The target is a DUF192 domain-containing protein from Bdellovibrio, possibly a single domain of it.

Target sequence: MFAGLSLVLSPQAFAAKEFSKKKVTLGSKTFVVEIAETPDQHERGLMFRSQMGEDEGMLFIFKNEETRFFWMKNTLIDLSIGYFDKSLKLIDVKEMKSGRGVPDSALPSYASAQPAKYALEMNKGWFDKNKIKIGSKLKIH

Starting minibinder: DMTKEEMIAALKKMLKSKKISPELRKEIRETLKAVKATKHFPKAKPPGRVLDLSDVVKRLIKRVKKAEAAQ

The predicted pose of the binder on its target:
């Protein structure tokens, strides 16, 4: 006699698996960020977030060191982005304006000043507030 | 798809425009620097939060044309 069983996962279980978290240190700050490492995670990023805690953010990890271009498509909050080279050295910081109310066709892109292997997105002004300087090293625990 | 040389030519033409904002001009200059420094261009994917360089150039072409038509 065949007995079939199918598992139904809740929508919340699927959402909880989208991004892992890691502890990082930058300057004097040690904090926990979400990790975007796969192409699908890069595609989503922080889209649709209506708010983010003071020290919450997302670390994008790329396979190669290349000039990176971010835009604020479907991004509802203002963000600050720090670009890091392959040695985890902060090379550039940009303040990015929310894409809310702006058609995709009009959104600017925000380029890294040098080739970057990592990008860290935090709330607007986070790098200045925490006195993070160009050349600071990111430690990933 | 555009070649590297075609991208450079298009970006240089955009920089001659007098009808674009200082912010858009800066973005074009940064893009031109990146195109000149890039040896190979991977196949384009539908864009998410991160744009590949060829998509950036294609978007700039449309944005500059729109800015010029508005004047």
């Amino acid at each position: 006699m065949f007995a079939g069983l199918s598992l139904v996962l809740s929508p919340q279980a699927f959402a909880a698996k989208e991004f892992s978290k890691k502890k990082v240190t930058l300057g004097s700050k040690t904090f926990v960020v979400e990790i975007a490492e796969t192409p699908d995670q890069h595609e989503r990023g922080l889209m649709f977030r209506s708010q983010m805690g003071e020290d919450e953010g997302m670390l994008f990890i790329f396979k190669n060191e290349e000039t990176r271009f971010f835009w604020m498509k479907n991004t509802l909050i203002d963000l600050s982005i720090g670009y890091f080279d392959k040695s985890l050295k902060l090379i550039d910081v940009k303040e990015m304006k929310s894409g809310r109310g702006v058609p995709d066709s009009a959104l600017p892109s925000y380029a890294s000043a040098q080739p970057a292997k990592y990008a860290l997105e935090m709330n607007k002004g986070w790098f200045d507030k925490n006195k993070i300087k160009i050349g600071s090293k990111l430690k990933i625990h | 798809d555009m070649t590297k040389e075609e991208m450079i030519a298009a970006l240089k033409k955009m920089l001659k425009s007098k009808k674009i904002s200082p912010e858009l001009r800066k973005e074009i200059r940064e893009t031109l620097k990146a195109v000149k420094a890039t040896k190979h261009f991977p196949k384009a994917k539908p864009p998410g939060r991160v744009l590949d360089l060829s998509d950036v150039v294609k978007r700039l072409i449309k944005r500059v044309k729109k800015a010029e038509a508005a004047q």

Every structure here is computed, and every effect on binding comes from a calculation on the interface rather than from an experiment.

## Candidate 1: G48M

What happens when G48M puts a long side chain on a glycine in the binder's loop?

Prediction: The candidate ranks worse, and the starting design remains the running best. Gly48 makes a backbone hydrogen bond to the target's Trp71, whereas the methionine variant cannot be placed reliably on the target. The loop may need glycine's small size or backbone freedom.

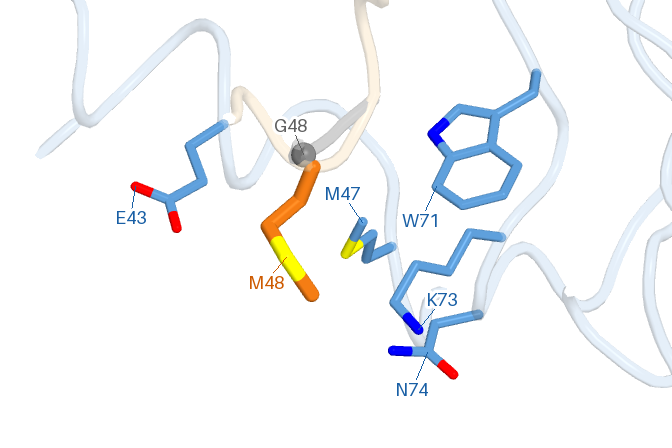
G48M near target Glu43, Met47 and Trp71, with the old residue in gray, the new one in orange and the target's residues in blue. The close-ups each come from a single predicted structure, whose polar contacts are dashed; a bond that most other predictions lack is treated as absent in the text.

## Candidate 2: K26Q and K66A

Does it matter if the binder gives up two lysines, through K26Q in helix 2 and K66A in helix 3?

Prediction: Predicted affinity is higher, and both mutations enter the running best. Neither position keeps up a contact with the target, before or after. The pair removes positive charge, and alanine suits a helix, but the contacts do not explain the gain.

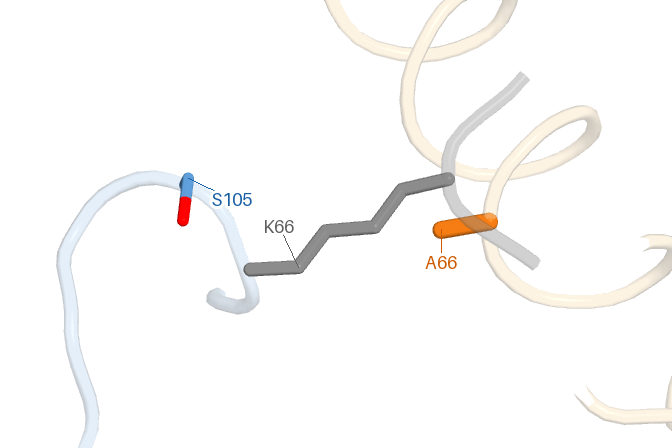
K66A, shown with the target's Ser105.

## Candidate 3: V50F

How does the target respond to an aromatic ring in the binder's loop, introduced by V50F?

Prediction: This candidate comes out ahead and becomes the running best. Val50 rests against the target's Phe62 and Phe70; Phe50 keeps both and also reaches His42 and Phe60. Fuller packing in this aromatic patch may help here, although other contacts shift too. Binder Pro47 moves from target Trp71 to His42 and Glu43, and binder Thr38 gains a hydrogen bond to target Thr67.

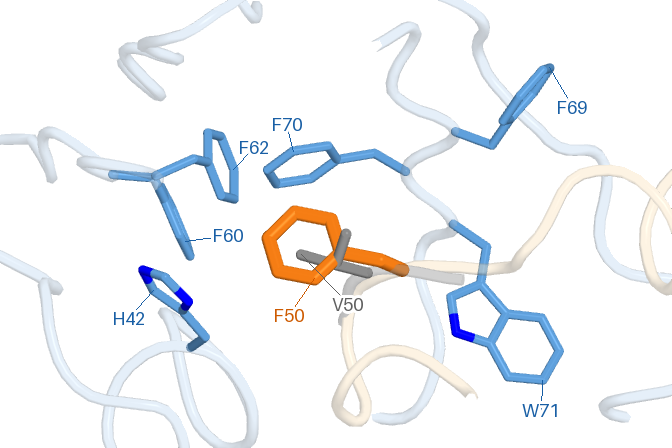
V50F among target His42, Phe60, Phe62 and Phe70.

## Candidate 4: R49F and L51P

What follows from changing the loop on either side of Phe50, with R49F and L51P?

Prediction: The pair is predicted to destabilize the complex greatly and is dropped. In the running best, Arg49 lies against target Met47 and Phe70, hydrogen-bonds to the backbone of Trp71 and forms a salt bridge with Glu121. Binder Leu51 touches Trp71 and pairs its backbone with that of target Phe69.

The variant has no dependable bound model. Phenylalanine cannot form a salt bridge and proline has no backbone amide hydrogen to donate, so either could be responsible.

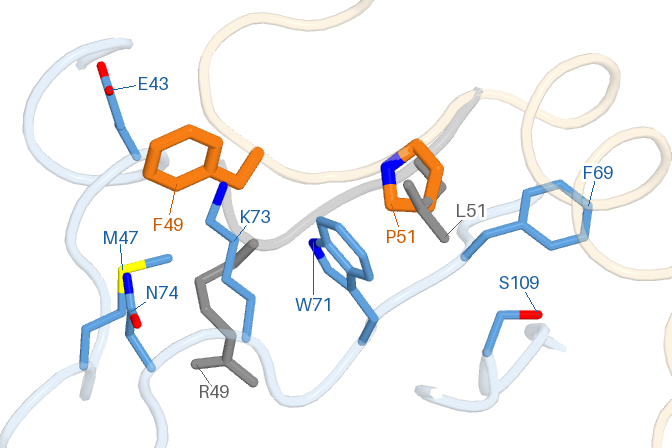
R49F and L51P overlaid on the earlier design's pose, near target Met47, Phe69 and Trp71.

## Candidate 5: R49H

Where does R49H, alone in the binder's loop, leave the design?

Prediction: It ranks worse, so Arg49 stays. His49 preserves the packing against target Met47 and Phe70 and the hydrogen bonds to Trp71, and adds one to the backbone of target Arg44. However, the salt bridge to Glu121 disappears, and binder Phe50 loses touch with target His42. Histidine is shorter than arginine and usually neutral, which suggests that reach and positive charge matter here.

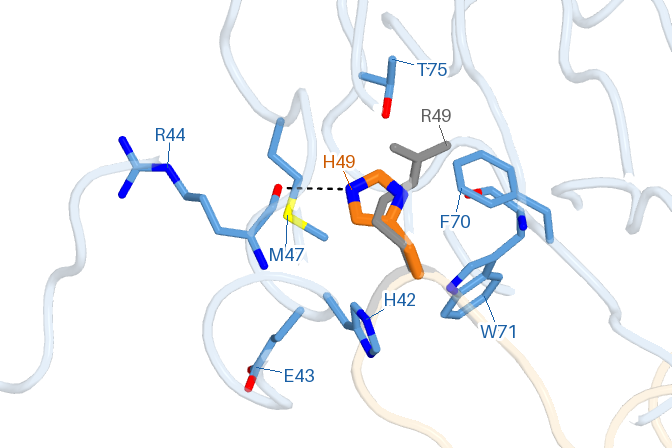
R49H with target Arg44, Met47, Phe70 and Trp71.

## Candidate 6: R49E and R63E

What if two binder charges are reversed, by R49E in the loop and R63E in helix 3?

Prediction: Predicted affinity is far lower, and neither mutation is kept. No trustworthy pose emerges, so only the old contacts offer clues. Binder Arg63 merely grazes the target from Ser105 to Ser109, while Arg49 pairs with target Glu121. Putting a glutamate opposite another glutamate is the likelier cause, though the two mutations are not tested separately.

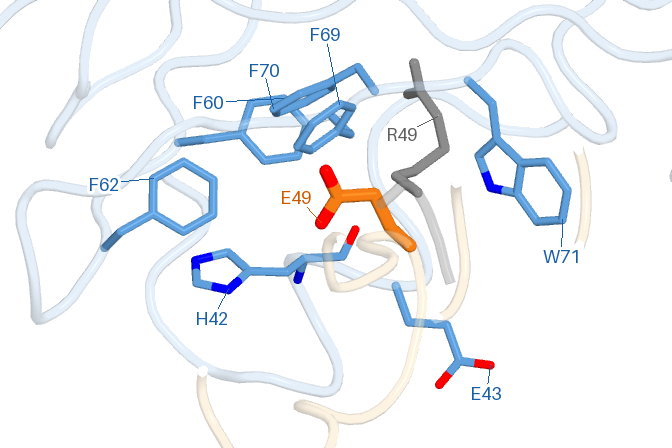
R49E, drawn with target His42, Glu43, Phe70 and Trp71.

## Candidate 7: K45V and K58L

How does the binder fare when K45V in the loop and K58L in helix 3 exchange lysines for hydrophobic residues?

Prediction: It ranks better, and both mutations are carried forward. Neither site has a lasting target contact in either form. Elsewhere, binder Glu27, Ala34 and Arg49 gain packing against target Ser109, Thr67 and Phe60 respectively, while the contacts that Thr38 and Pro47 acquired in candidate 3 fall away. The binder may settle differently, but no direct contact accounts for the result.

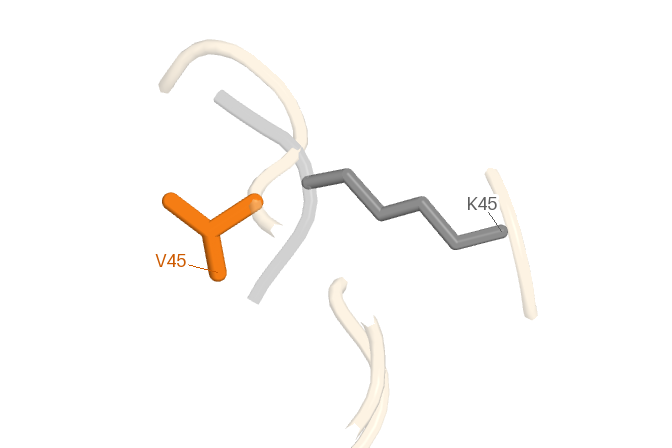
K45V, with no target residue near enough to be drawn.

## Candidate 8: L51V and R63G

What is the effect of shortening two binder side chains, with L51V in the loop and R63G in helix 3?

Prediction: The candidate comes out far behind and is set aside. Its placement is uncertain, so the new contacts are unknown. Valine branches close to the backbone and might not reproduce Leu51's fit against target Trp71. Arg63 has little contact to lose, but glycine could loosen its helix. The loss cannot be assigned to either mutation alone.

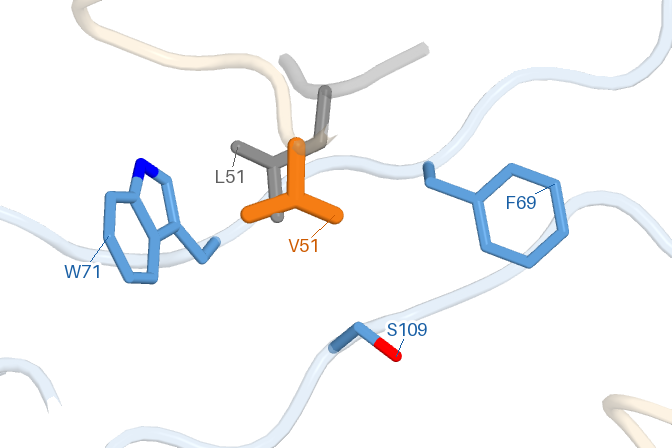
L51V beside target Phe69, Trp71 and Ser109.

## Candidate 9: G48A, R49H and R59S

How do G48A and R49H in the binder's loop combine with R59S in helix 3?

Prediction: Together they rank far worse, leaving the running best unchanged. All three original residues engage target Trp71, and Arg59 also hydrogen-bonds to the target backbone at Asp104 and Leu107. The variant finds no convincing bound arrangement. R49H is already unfavorable alone; alanine may further constrain the loop, and serine is probably too short to replace Arg59's contacts.

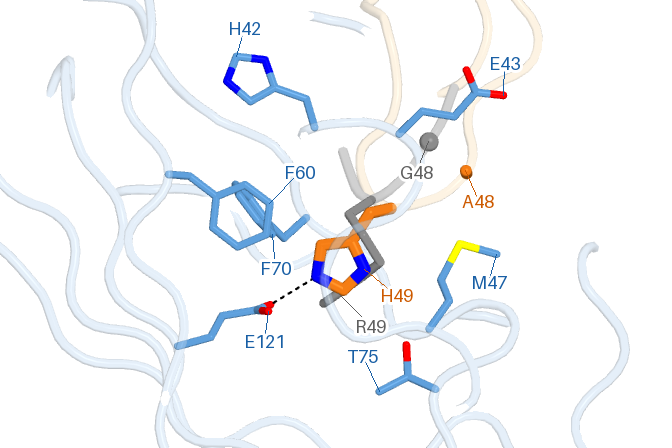
R49H and G48A near target Glu43, Met47, Thr75 and Glu121.

## Candidate 10: F50V and R59L

What happens when F50V returns valine to the binder's loop while R59L places leucine in helix 3?

Prediction: Predicted affinity is much lower, and the pair is discarded. Val50 still meets target Phe62 and Phe70, trading His42 for Phe60. Leu59 still leans on target Trp71 but loses the hydrogen bonds to Asp104 and Leu107. Since valine already serves at position 50 in the starting design, those missing bonds are a plausible cause, although R59L is not isolated.

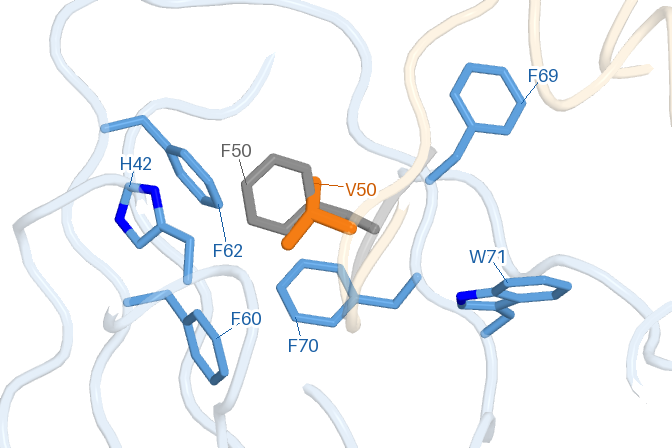
F50V among target His42, Phe60, Phe62 and Phe70.

## Candidate 11: R49E and V56I

Where does the binder stand with R49E in the loop and V56I in helix 3?

Prediction: It falls far behind the running best, which is retained. Val56 normally sits against target Phe69, and without a reliable pose the fit of the larger isoleucine cannot be judged. Glutamate at 49 cannot replace arginine's salt bridge to target Glu121. The resemblance to candidate 6 points toward this charge reversal, without clearing V56I.

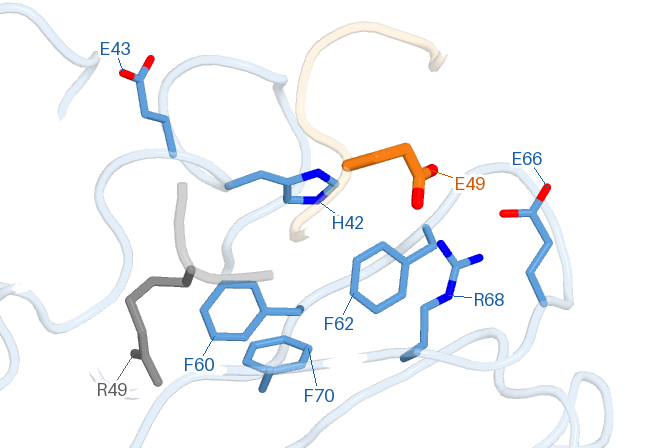
R49E superimposed on the earlier design's pose, with target His42, Glu43, Phe62 and Phe70.

## Candidate 12: D55V

Does removing a negative charge from the binder's helix 3, through D55V, change the ranking?

Prediction: The ranking is about the same, and the mutation is not adopted. Neither Asp55 nor Val55 engages the target consistently. Although its neighbor Val56 belongs to the interface, position 55 appears to accept quite different chemistry.

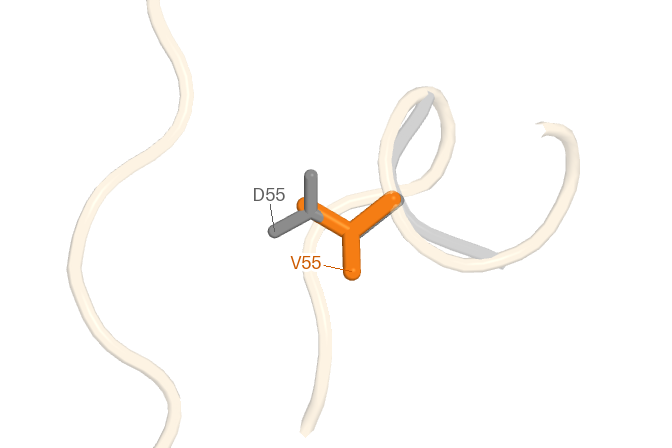
D55V, with no target residue within drawing range.

## Candidate 13: F50Y, L51A and L53E

What comes of F50Y and L51A in the binder's loop, together with L53E in helix 3?

Prediction: Predicted affinity is essentially unchanged, so the running best stands. Tyr50 keeps the aromatic packing and adds a hydrogen bond to target His42. Ala51 loses contact with target Trp71 but preserves the backbone bond to Phe69, and Glu53 lies against Phe69 as leucine does.

Elsewhere, binder Arg59 gains a hydrogen bond to target Ser109 as Glu27 loses one, and binder Glu30 loses its salt bridge to target Lys94. Gains and losses may cancel, so the mutations need not each be neutral.

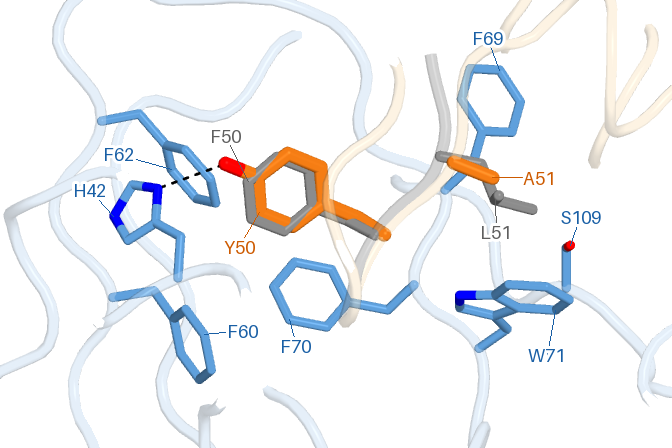
F50Y and L51A with target His42, Phe62, Phe69, Phe70 and Trp71.

## Candidate 14: I28V, T38A and F50V

How does the binder do with three smaller side chains, from I28V in helix 2 and the loop mutations T38A and F50V?

Prediction: The set is predicted to stabilize the complex and becomes the running best. Positions 28 and 38 have no persistent target contact on either side of this change. Val50 keeps target Phe62 and Phe70 but gives up His42. Binder Arg49 regains a backbone hydrogen bond with target Glu43 while losing its packing against Phe60 and Phe70.

That bond also returns with valine in candidate 10, so it does not ensure a gain. With phenylalanine favored in candidate 3, either the preference at 50 depends on context or the other mutations outweigh a cost.

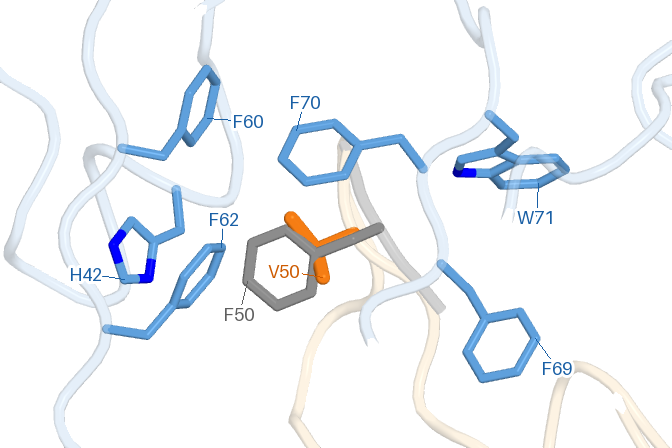
F50V, shown with target His42, Phe62 and Phe70.

## Candidate 15: V50P, L51I and R63M

What do V50P and L51I in the binder's loop do alongside R63M in helix 3?

Prediction: The candidate ranks worse and is not carried forward. Pro50 adds packing against target His42 and Phe60, Ile51 keeps leucine's contacts and also presses against Phe69, and Met63 reaches target Ala106. Binder Lys33, however, loses a hydrogen bond to the backbone of target Ala113. The contacts do not readily explain the decline, though proline might strain the loop.

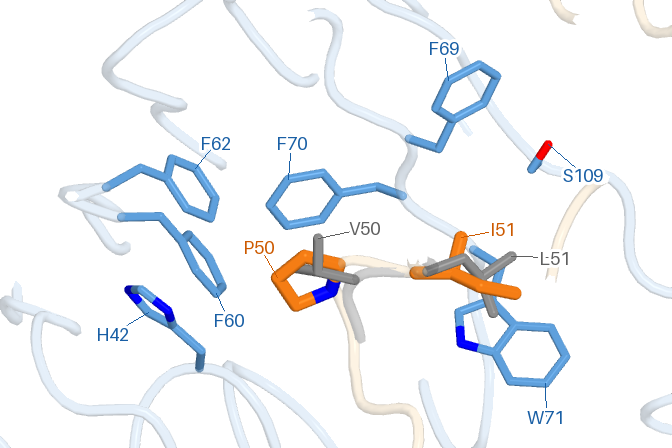
V50P and L51I near target His42, Phe60, Phe69 and Trp71.

## Candidate 16: G48K and R49F

What if G48K and R49F move the positive charge one place along the binder's loop and put a ring where it was?

Prediction: Predicted affinity is far lower, and the running best holds. The variant cannot be positioned with any certainty. Phenylalanine cannot supply Arg49's side-chain bonds to target Thr75 and Glu121, and the adjacent lysine apparently does not compensate. Replacing Gly48 may carry its own cost, as in candidate 1.

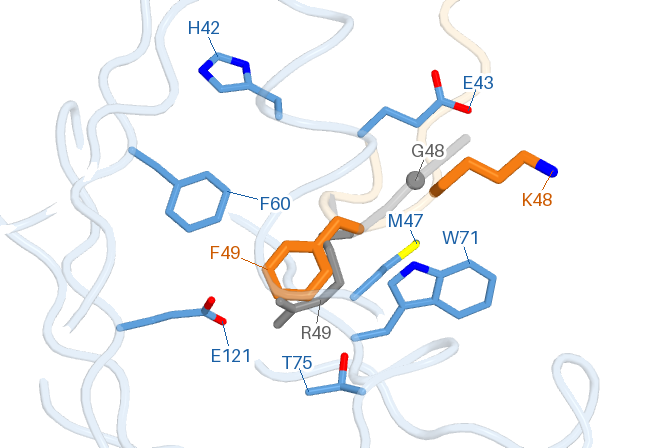
R49F and G48K with target Met47, Trp71, Thr75 and Glu121.

## The overall best design

Candidate 14 is the overall best and ranks far better than the start. It carries K26Q, I28V, T38A, K45V, K58L and K66A, with position 50 back at valine.

Final sequence: DMTKEEMIAALKKMLKSKKISPELRQEVRETLKAVKAAKHFPKAVPPGRVLDLSDVVLRLIKRVKAAEAAQ

Its interface is predicted with confidence, yet none of the six changed residues holds a steady contact in it. Their benefit is presumably indirect, and none is tested alone.

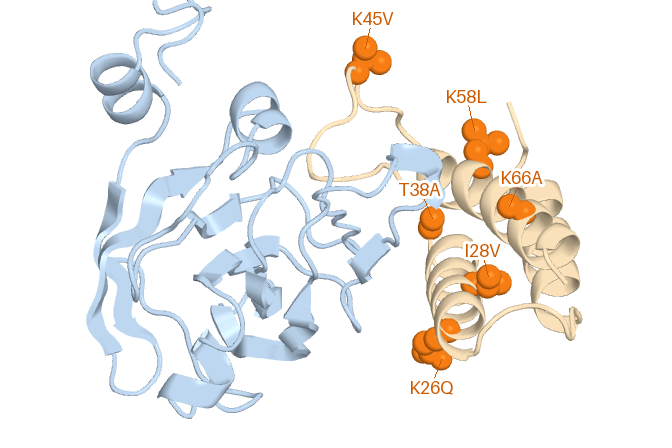
The whole final complex, with the target in pale blue, the binder in pale orange and side chains that differ from the start as orange spheres.

## What this target wants from a binder

The predictions favor a binder loop, at positions 48 to 51, whose backbone hydrogen-bonds to target Glu43, Phe69 and Trp71. Glycine is preferred at 48, and arginine at 49, where it reaches target Thr75 and Glu121. Position 50 suits valine or an aromatic ring against target Phe62 and Phe70. Leucine at 51 covers Trp71, although alanine is tolerated in one combination.

In helix 3, the favored design sets Leu53 and Val56 against target Phe69, while Arg59 both lies along Trp71 and bonds to the target backbone at Asp104 and Leu107. In helix 2, Glu27, Glu30 and Lys33 make polar contacts with target Ser109, Lys94 and Ala113 respectively, and Ala34 fits against target Thr67 and Phe69; alternatives at these four positions are untested.

The predictions argue against replacing Gly48, Arg49 or Arg59, since every candidate that does so comes out behind. Proline at 50 or 51 and replacements of Arg63 also warrant caution, though they appear only in combinations. They favor keeping the central contacts intact and varying residues outside them, such as lysines that do not engage the target.